# Fitting a nanobody to a UPF0102 protein

A glutamine on one helix stood out at this binding site, hydrogen-bonded to both CDR1 and CDR2 of the starting nanobody. It belonged to the target, UPF0102 protein ENL50_10965 from a Deltaproteobacteria bacterium. All structures here were computed, and all binding outcomes were predicted from them rather than measured.

Target sequence: MFFKQKLGEKGEKLARGYLRKKGYRILEERYRTRFGELDLICREGKTIIFVEVRARKLEDGIKVEESIRDRKIEHLVKSAQVWLGRKRLKGFKLRFDLISVNFAIHPPELVHYPGWIQSHLDL

Starting nanobody: QVQLVESGGGLVQAGGSLRLSCAASGFTSSILVMYWYRQAPGKEREWVAAIYTLIDKTEYADSVKGRFTISRDNAKNTVYLQMNSLKPEDTAVYYCYVQGLGTYWGQGTQVTVSA

Predicted starting complex, target first:
Amino acid sequence: MFFKQKLGEKGEKLARGYLRKKGYRILEERYRTRFGELDLICREGKTIIFVEVRARKLEDGIKVEESIRDRKIEHLVKSAQVWLGRKRLKGFKLRFDLISVNFAIHPPELVHYPGWIQSHLDL
Amino acid sequence: QVQLVESGGGLVQAGGSLRLSCAASGFTSSILVMYWYRQAPGKEREWVAAIYTLIDKTEYADSVKGRFTISRDNAKNTVYLQMNSLKPEDTAVYYCYVQGLGTYWGQGTQVTVSA
Repeated sequence: MFFKQKLGEKGEKLARGYLRKKGYRILEERYRTRFGELDLICREGKTIIFVEVRARKLEDGIKVEESIRDRKIEHLVKSAQVWLGRKRLKGFKLRFDLISVNFAIHPPELVHYPGWIQSHLDL
Repeated sequence: QVQLVESGGGLVQAGGSLRLSCAASGFTSSILVMYWYRQAPGKEREWVAAIYTLIDKTEYADSVKGRFTISRDNAKNTVYLQMNSLKPEDTAVYYCYVQGLGTYWGQGTQVTVSA
């Protein structure tokens, strides 16, 4: 519990740095709704990107992206709709990304999957 | 192929009503937000109304609030705009816009409100 909570915070910090270096503008961090929490919300040009960050110590090679459940994705999409309703950002494309951070590797391995959630589930 | 087809535009006297429809077809993924926009001659395209598909929420521009109602038919993948108490300043080409995994615009339907 504590380990996973601290690991998640470290993963989000690394993801933030990666996204800023890539030229994304961070709009929100840990945005809470009644449906769940959005880890990061970013903008690149005319695209709003909702980023899920998964931090793990996976030494046996189990892929983080394979462990995300359909129910979690539905909650992410609902939370995104809440945010969109408050920000009134018309005319932007939307994208849902996964960032996986593996702390079993030194330095930690960060892999960015643009559009991963859209390619895995049809809501 | 994704297609959006607007219909229901026309000429109407001030104070009258029109109902616009936008039929969406060819979608393989969820639609997150459906919008109406409009563009008067010589002006920028402006937002009119939005409906959010999962959280059951509608929103309106201040200029149309109380007069226009956005709704949708989940079974037909169709969004509607009921326009009441129309004014000459509502004259525009009205566009359906769908926001989700991609972005899609309709071709537009002309609404003309005479004094």

Each mutant was built from the best design so far, called the parent, and compared with it. Substitutions were always in the binder, and numbering runs sequentially along each chain, without an antibody scheme.

## 1. Ser29Asn and Ser30Arg

In CDR1, Ser29 grazed target Asp122, and Ser30 rested against target Leu123. The change to Asn29 and Arg30 tightened the predicted hold, and this mutant became the parent.

Asn29 packed against target Leu123 and hydrogen-bonded to its backbone, and binder Leu101 also reached that leucine. Arg30 only brushed the target's tail. The contacts suggested that Asn29 contributed more, although neither substitution was tested alone.

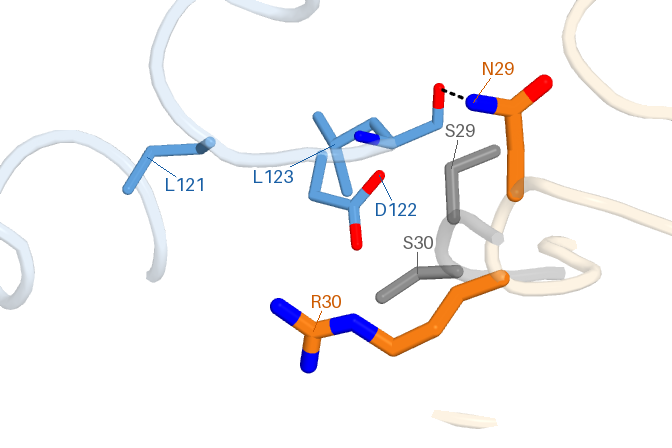
Ser29Asn and Ser30Arg near target Leu121, Asp122 and Leu123, with old side chains gray, new ones orange and target residues blue. Only one of the repeated predictions is pictured each time, with dashes for its possible hydrogen bonds; the discussion ignores those that don't recur across predictions.

## 2. Leu32Phe

Leu32 of CDR1 lay against target Leu94 and Phe96, its backbone hydrogen-bonded to target Gln81. In the presence of Leu32Phe, modelled binding appeared enhanced, and the substitution was kept.

Phe32 retained those contacts and added packing with target Val77, Gln81 and Leu121, so the larger ring probably filled this mostly hydrophobic patch better. Nearby, Asn29 moved to target Leu121, and Arg30 formed a salt bridge with target Asp122.

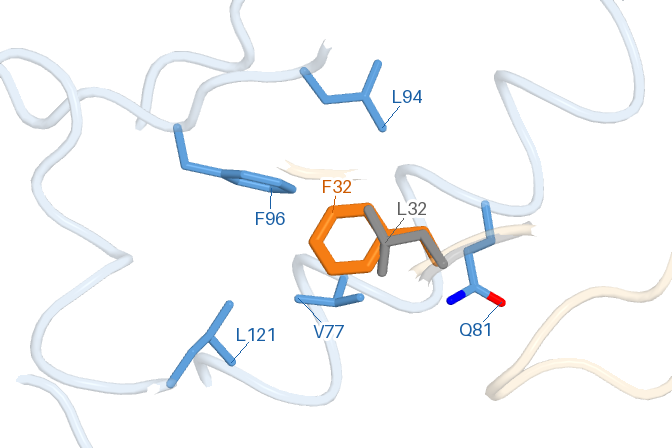
Leu32Phe among target Val77, Gln81, Leu94, Phe96 and Leu121.

## 3. Tyr52Phe, Ile55Val and Gly100Ile

In CDR2, Tyr52 touched target Gln81 and Gly85, while Ile55 touched target Phe35, Lys78, Gln81 and Val82. Gly100 of CDR3 hydrogen-bonded backbone to backbone with target Leu94. Grafting the three substitutions onto the parent greatly loosened its predicted grip.

No reliable pose emerged. A branched side chain at 100 may have disturbed the backbone pairing, but the lost hydroxyl at 52 or shorter side chain at 55 could also have mattered.

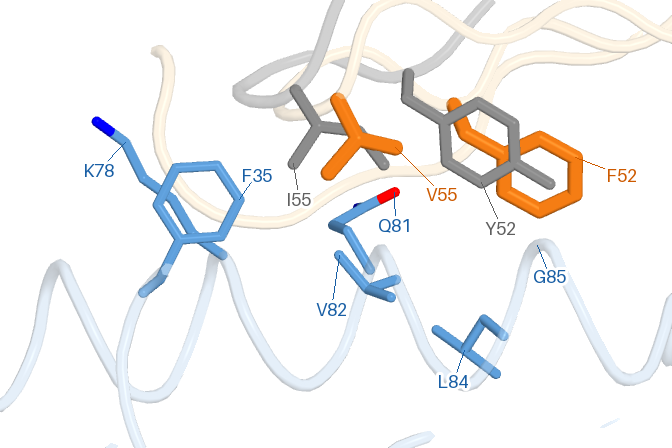
Tyr52Phe and Ile55Val near target Phe35, Lys78, Gln81, Val82 and Gly85.

## 4. Leu54Glu

Leu54 of CDR2 leaned on target Val77 and Lys78, with a backbone hydrogen bond to target Gln81. Checked in silico, Leu54Glu looked like a downgrade and was set aside.

Glu54 kept that bond and packed with Val77 and Gln81, but lost Lys78 and formed no salt bridge. In CDR1, Asn29 lost target Leu121 and Arg30 lost its salt bridge, though other contacts appeared. An unpaired charge may have been a poor exchange for leucine's packing.

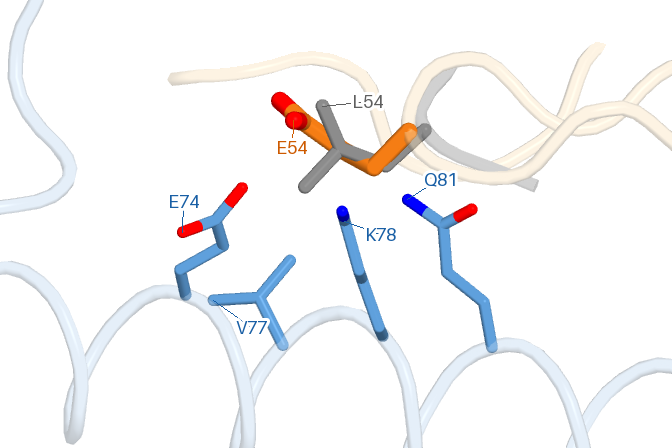
Leu54Glu beside target Glu74, Val77, Lys78 and Gln81.

## 5. Phe32Leu, Ile55Ser and Leu101Ala

Phe32 occupied the hydrophobic patch, Ile55 lay along the target's Gln81 helix, and Leu101 of CDR3 touched target Phe96, Ile117 and Leu121. The change to three smaller residues left the predicted hold far looser.

The binder could not be placed with confidence. Removing so much nonpolar surface was a plausible cause, with each substitution's share unknown.

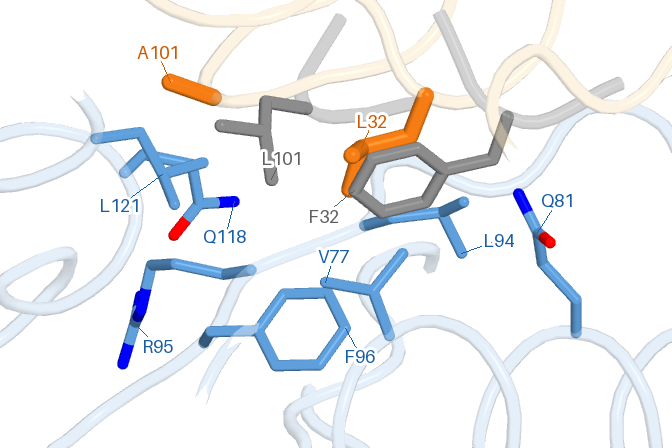
Phe32Leu and Leu101Ala near target Val77, Leu94, Phe96, Gln118 and Leu121.

## 6. Phe32Thr

The parent's Phe32 contacted target Val77, Gln81, Leu94, Phe96 and Leu121. In the presence of Phe32Thr, computed binding appeared sharply diminished.

The complex had no dependable pose. Threonine was probably too short and too polar to cover the patch that the ring had spanned.

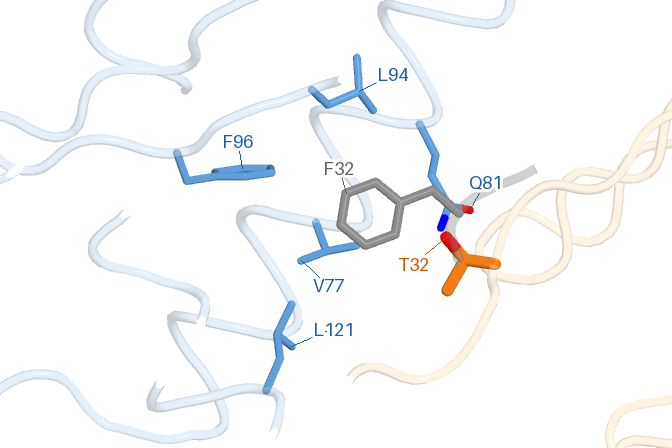
Phe32Thr laid onto the parent's pose, with target Val77, Gln81, Leu94, Phe96 and Leu121.

## 7. Phe32Trp and Tyr97Trp

Phe32 sat in the hydrophobic patch, whereas Tyr97 of CDR3 only skimmed target Gly91. Grafting tryptophan onto the parent at both positions severely weakened its predicted grip.

No trustworthy arrangement was found. The bulkier indole may have been hard to accommodate at either position, and this pair could not show which.

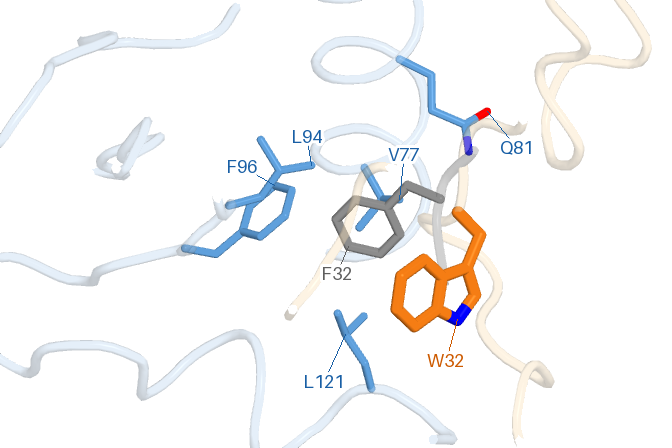
Phe32Trp among target Val77, Gln81, Leu94, Phe96 and Leu121.

## 8. Phe27Lys, Arg30Ser and Leu54Glu

Phe27 of CDR1 rested on target Asp122, which was also Arg30's salt-bridge partner, and Leu54 touched target Val77 and Lys78. Checked in silico, the three substitutions looked like an upgrade, and all passed into the new parent.

Lys27 took over the salt bridge, while Ser30 made no lasting contact. Glu54 packed with target Val77 and Gln81, and binder Thr53 gained a backbone hydrogen bond to Gln81. Because Leu54Glu alone had been unfavorable, the gain probably depended on the CDR1 substitutions, perhaps because lysine suited an aspartate better than phenylalanine did.

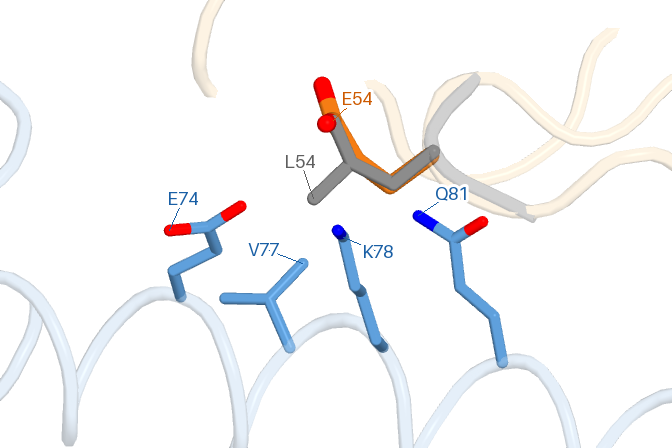
Leu54Glu with target Glu74, Val77, Lys78 and Gln81.

## 9. Asn29Ser, Phe32Leu and Leu101Val

Asn29 packed against target Leu121 and hydrogen-bonded to its backbone. Phe32 covered the hydrophobic patch, and Leu101 touched target Phe96, Ile117 and Gln118. The effect of changing all three was a much looser predicted hold.

Ser29 shifted to target Asp122, Leu32 kept the ring's partners, and Val101 retained only Gln118. Thr53 also lost its backbone bond to target Gln81. Thinner hydrophobic packing was a likely contributor, though no single substitution could be blamed.

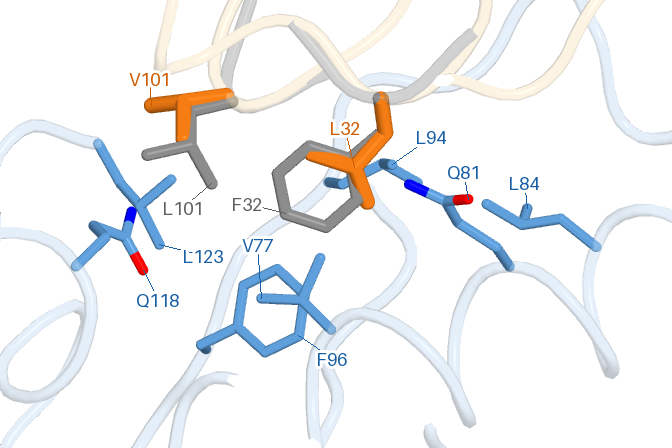
Phe32Leu and Leu101Val near target Val77, Gln81, Leu94, Phe96 and Gln118.

## 10. Tyr97Lys

In this parent, Tyr97 lay against Lys90 in a target loop and hydrogen-bonded to its backbone. In the presence of Tyr97Lys, predicted binding appeared greatly reduced.

The binder's placement became uncertain. Lysine removed the ring and its hydroxyl, and its charge may also have been repelled by Lys90.

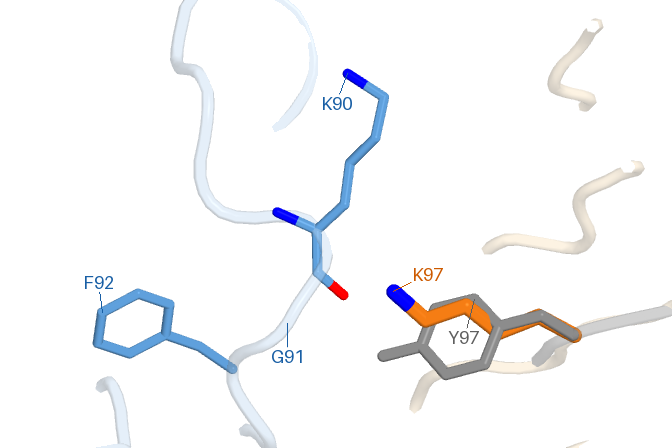
Tyr97Lys laid onto the parent's pose, beside target Lys90, Gly91 and Phe92.

## 11. Thr53Asn and Gly100His

Thr53 of CDR2 hydrogen-bonded to target Gln81 through side chain and backbone, while Gly100 paired with target Leu94. Grafting Thr53Asn and Gly100His onto the parent loosened its modelled grip drastically.

There was no credible pose to inspect. Asparagine may have upset the bonding around Gln81, or histidine may have crowded the target strand.

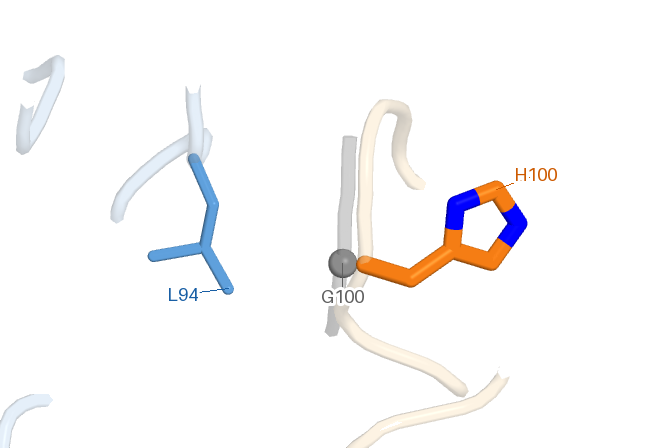
Gly100His beside target Leu94.

## 12. Lys27Arg, Tyr52Glu and Gly100Trp

Lys27 formed the salt bridge to target Asp122, Tyr52 covered target Gln81 and Gly85, and Gly100 met the backbone of target Leu94. Checked in silico, this mutant looked like a major downgrade.

It yielded no convincing complex. Arginine preserved the positive charge, so the lost ring at 52 and added bulk at 100 seemed likelier, though unproven, causes.

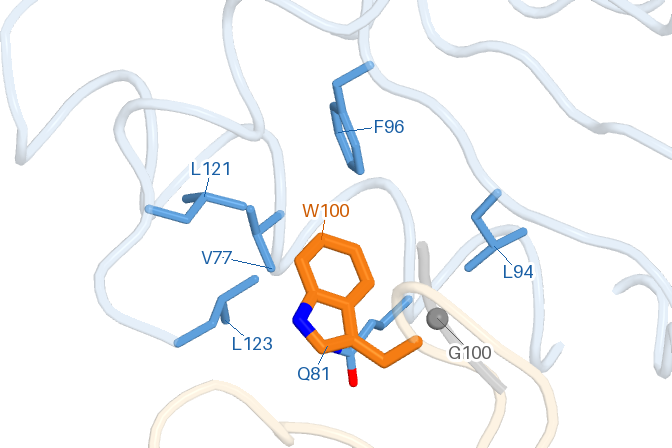
Gly100Trp near target Val77, Gln81, Leu94, Phe96, Leu121 and Leu123.

## 13. Tyr97Leu

Tyr97 engaged target Lys90 through packing and a hydrogen bond. The change to leucine made the predicted hold far weaker.

The pose was left unresolved. Since uncharged leucine fared badly too, repulsion could not be the whole explanation at this position. Both replacements lacked tyrosine's flat ring and hydroxyl, which probably suited the target loop.

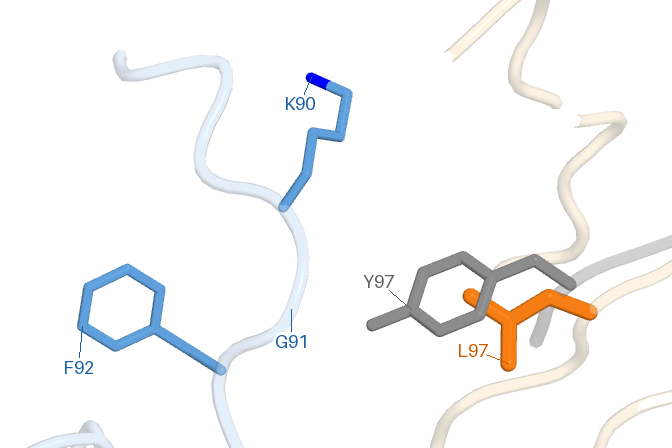
Tyr97Leu beside target Lys90, Gly91 and Phe92.

## 14. Lys27Phe, Phe32Leu and Glu54Phe

Lys27 paired with target Asp122, Phe32 filled the hydrophobic patch, and Glu54 touched target Val77 and Gln81. With all three substitutions present, computed binding appeared much diminished.

No pose could be trusted. The mutant gave up both the charge at 27 and the ring at 32, which could have explained the loss whatever Phe54 contributed.

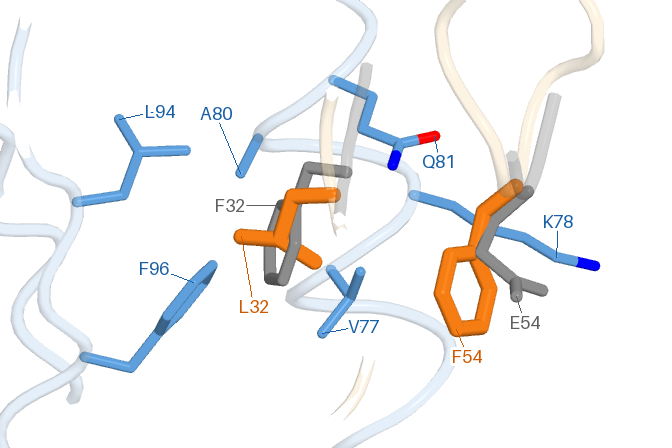
Phe32Leu and Glu54Phe near target Val77, Lys78, Gln81, Leu94 and Phe96.

## 15. Asn29Phe and Phe32Leu

Asn29 bonded to the backbone of target Leu121, and Phe32 touched target Val77, Gln81, Leu94 and Phe96. Grafting this pair of substitutions onto the parent greatly slackened its predicted grip.

The model gave no clear placement. A ring at 29 apparently could not stand in for the amide there and the ring at 32.

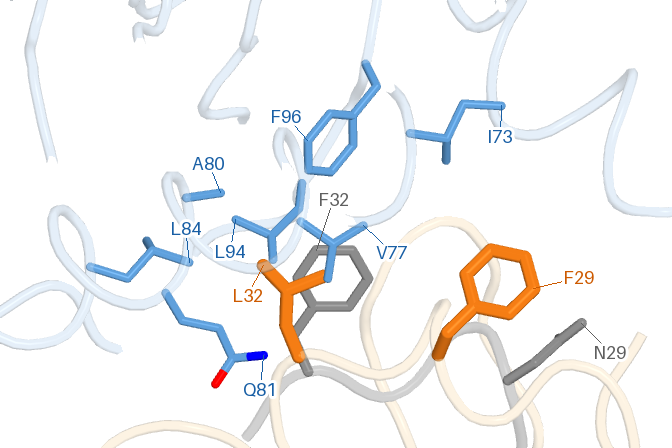
Asn29Phe and Phe32Leu near target Ile73, Val77, Gln81, Leu94 and Phe96.

## 16. Asn29Phe

Here Asn29, the partner of target Leu121, was replaced alone. Checked in silico, Asn29Phe looked like a steep downgrade.

Phe29 packed against target Leu121 and Leu123, but the hydrogen bond was gone. The target's tail therefore seemed to favor a polar partner for its backbone over extra nonpolar contact.

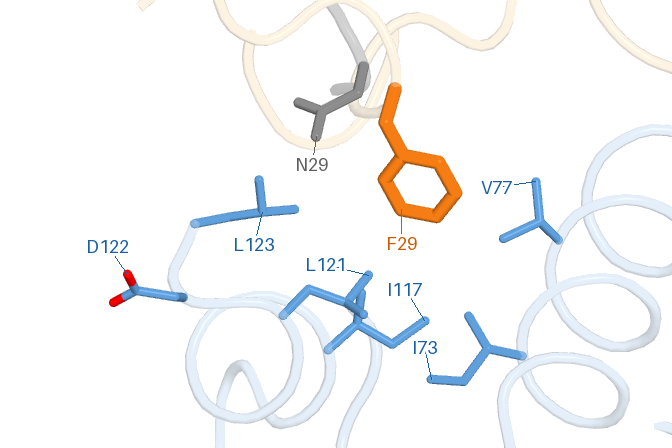
Asn29Phe near target Ile117, Leu121, Asp122 and Leu123.

## 17. Lys57Ile and Leu101Trp

Lys57 of CDR2 scarcely reached target Gly85, while Leu101 nestled against target Phe96, Ile117 and Gln118. The predicted effect of changing both was a far looser hold.

Ile57 had no consistent partner. Trp101 kept Phe96 and Gln118 but traded Ile117 for target Leu94, and Thr53 lost its backbone bond to target Gln81. The indole may have nudged the binder aside, but these modest shifts did not fully explain so large a loss.

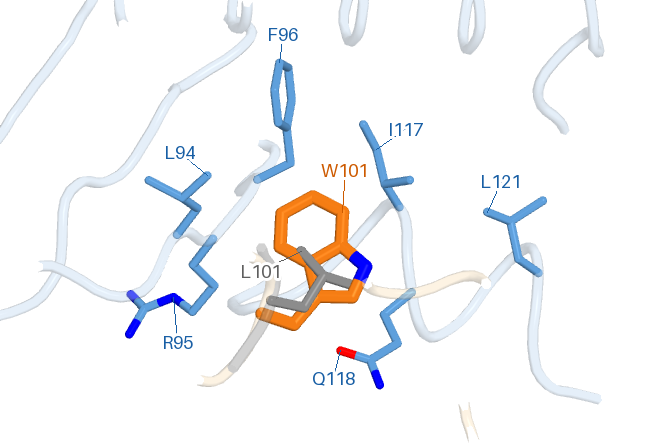
Leu101Trp among target Leu94, Phe96, Ile117, Gln118 and Leu121.

## 18. Tyr52His

Tyr52 lay over Gln81 and Gly85 on the target helix. In the presence of Tyr52His, modelled binding appeared strongly diminished.

No well-defined pose resulted. Glycine leaves an open spot on a helix that a broad ring can cover, and the smaller, more polar histidine probably covered it poorly.

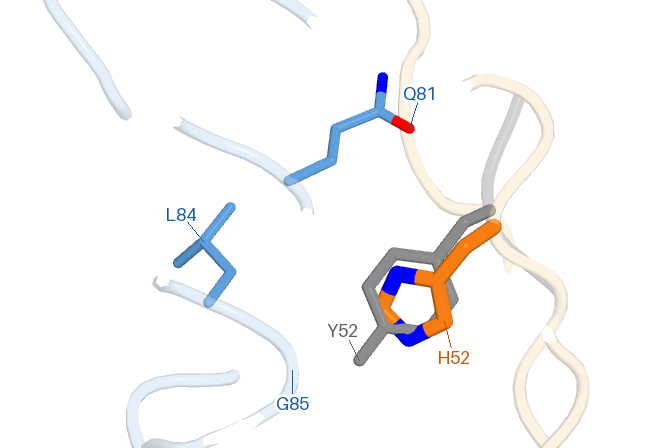
Tyr52His laid onto the parent's pose, beside target Gln81, Leu84 and Gly85.

## What this target wants from a binder

The best design was mutant 8, predicted to bind far better than the start. It carried Phe27Lys, Ser29Asn, Leu32Phe and Leu54Glu, with position 30 back at serine.

Final nanobody: QVQLVESGGGLVQAGGSLRLSCAASGKTNSIFVMYWYRQAPGKEREWVAAIYTEIDKTEYADSVKGRFTISRDNAKNTVYLQMNSLKPEDTAVYYCYVQGLGTYWGQGTQVTVSA

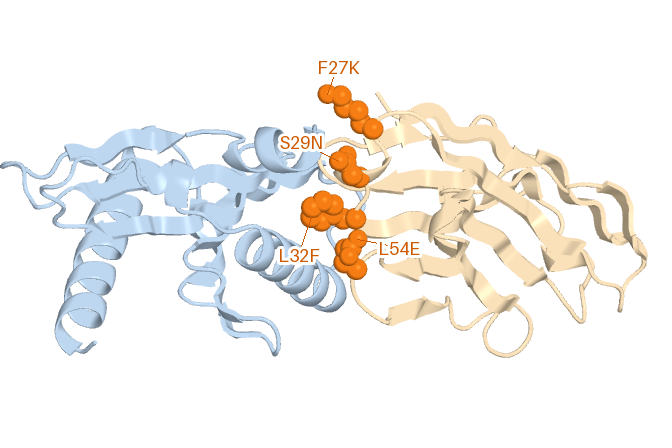
The final complex, with the target pale blue, the binder pale orange and side chains that differ from the start as orange spheres.

The predictions favored a hydrophobic center, with binder Phe32 against target Val77, Leu94 and Phe96. Phenylalanine outperformed leucine and threonine in direct comparisons. Binder Leu101 shared Phe96, and mutants that shrank or enlarged it fared badly, though always alongside other substitutions.

Around that center, the models favored CDR2 hydrogen bonds to target Gln81, with Tyr52 and Ile55 along the helix, and Tyr97 and Gln99 bonding to the backbone of the target's Lys90 loop. At the target's tail, they favored Asn29 on the backbone of Leu121 and a positive residue near Asp122. Glu54 was tolerated in combination but unfavorable alone.

The predictions argued against a smaller residue at 32, histidine at 52, nonaromatic residues at 97 and phenylalanine at 29. More tentatively, since it was never changed alone, they favored keeping Gly100 where the two backbones met.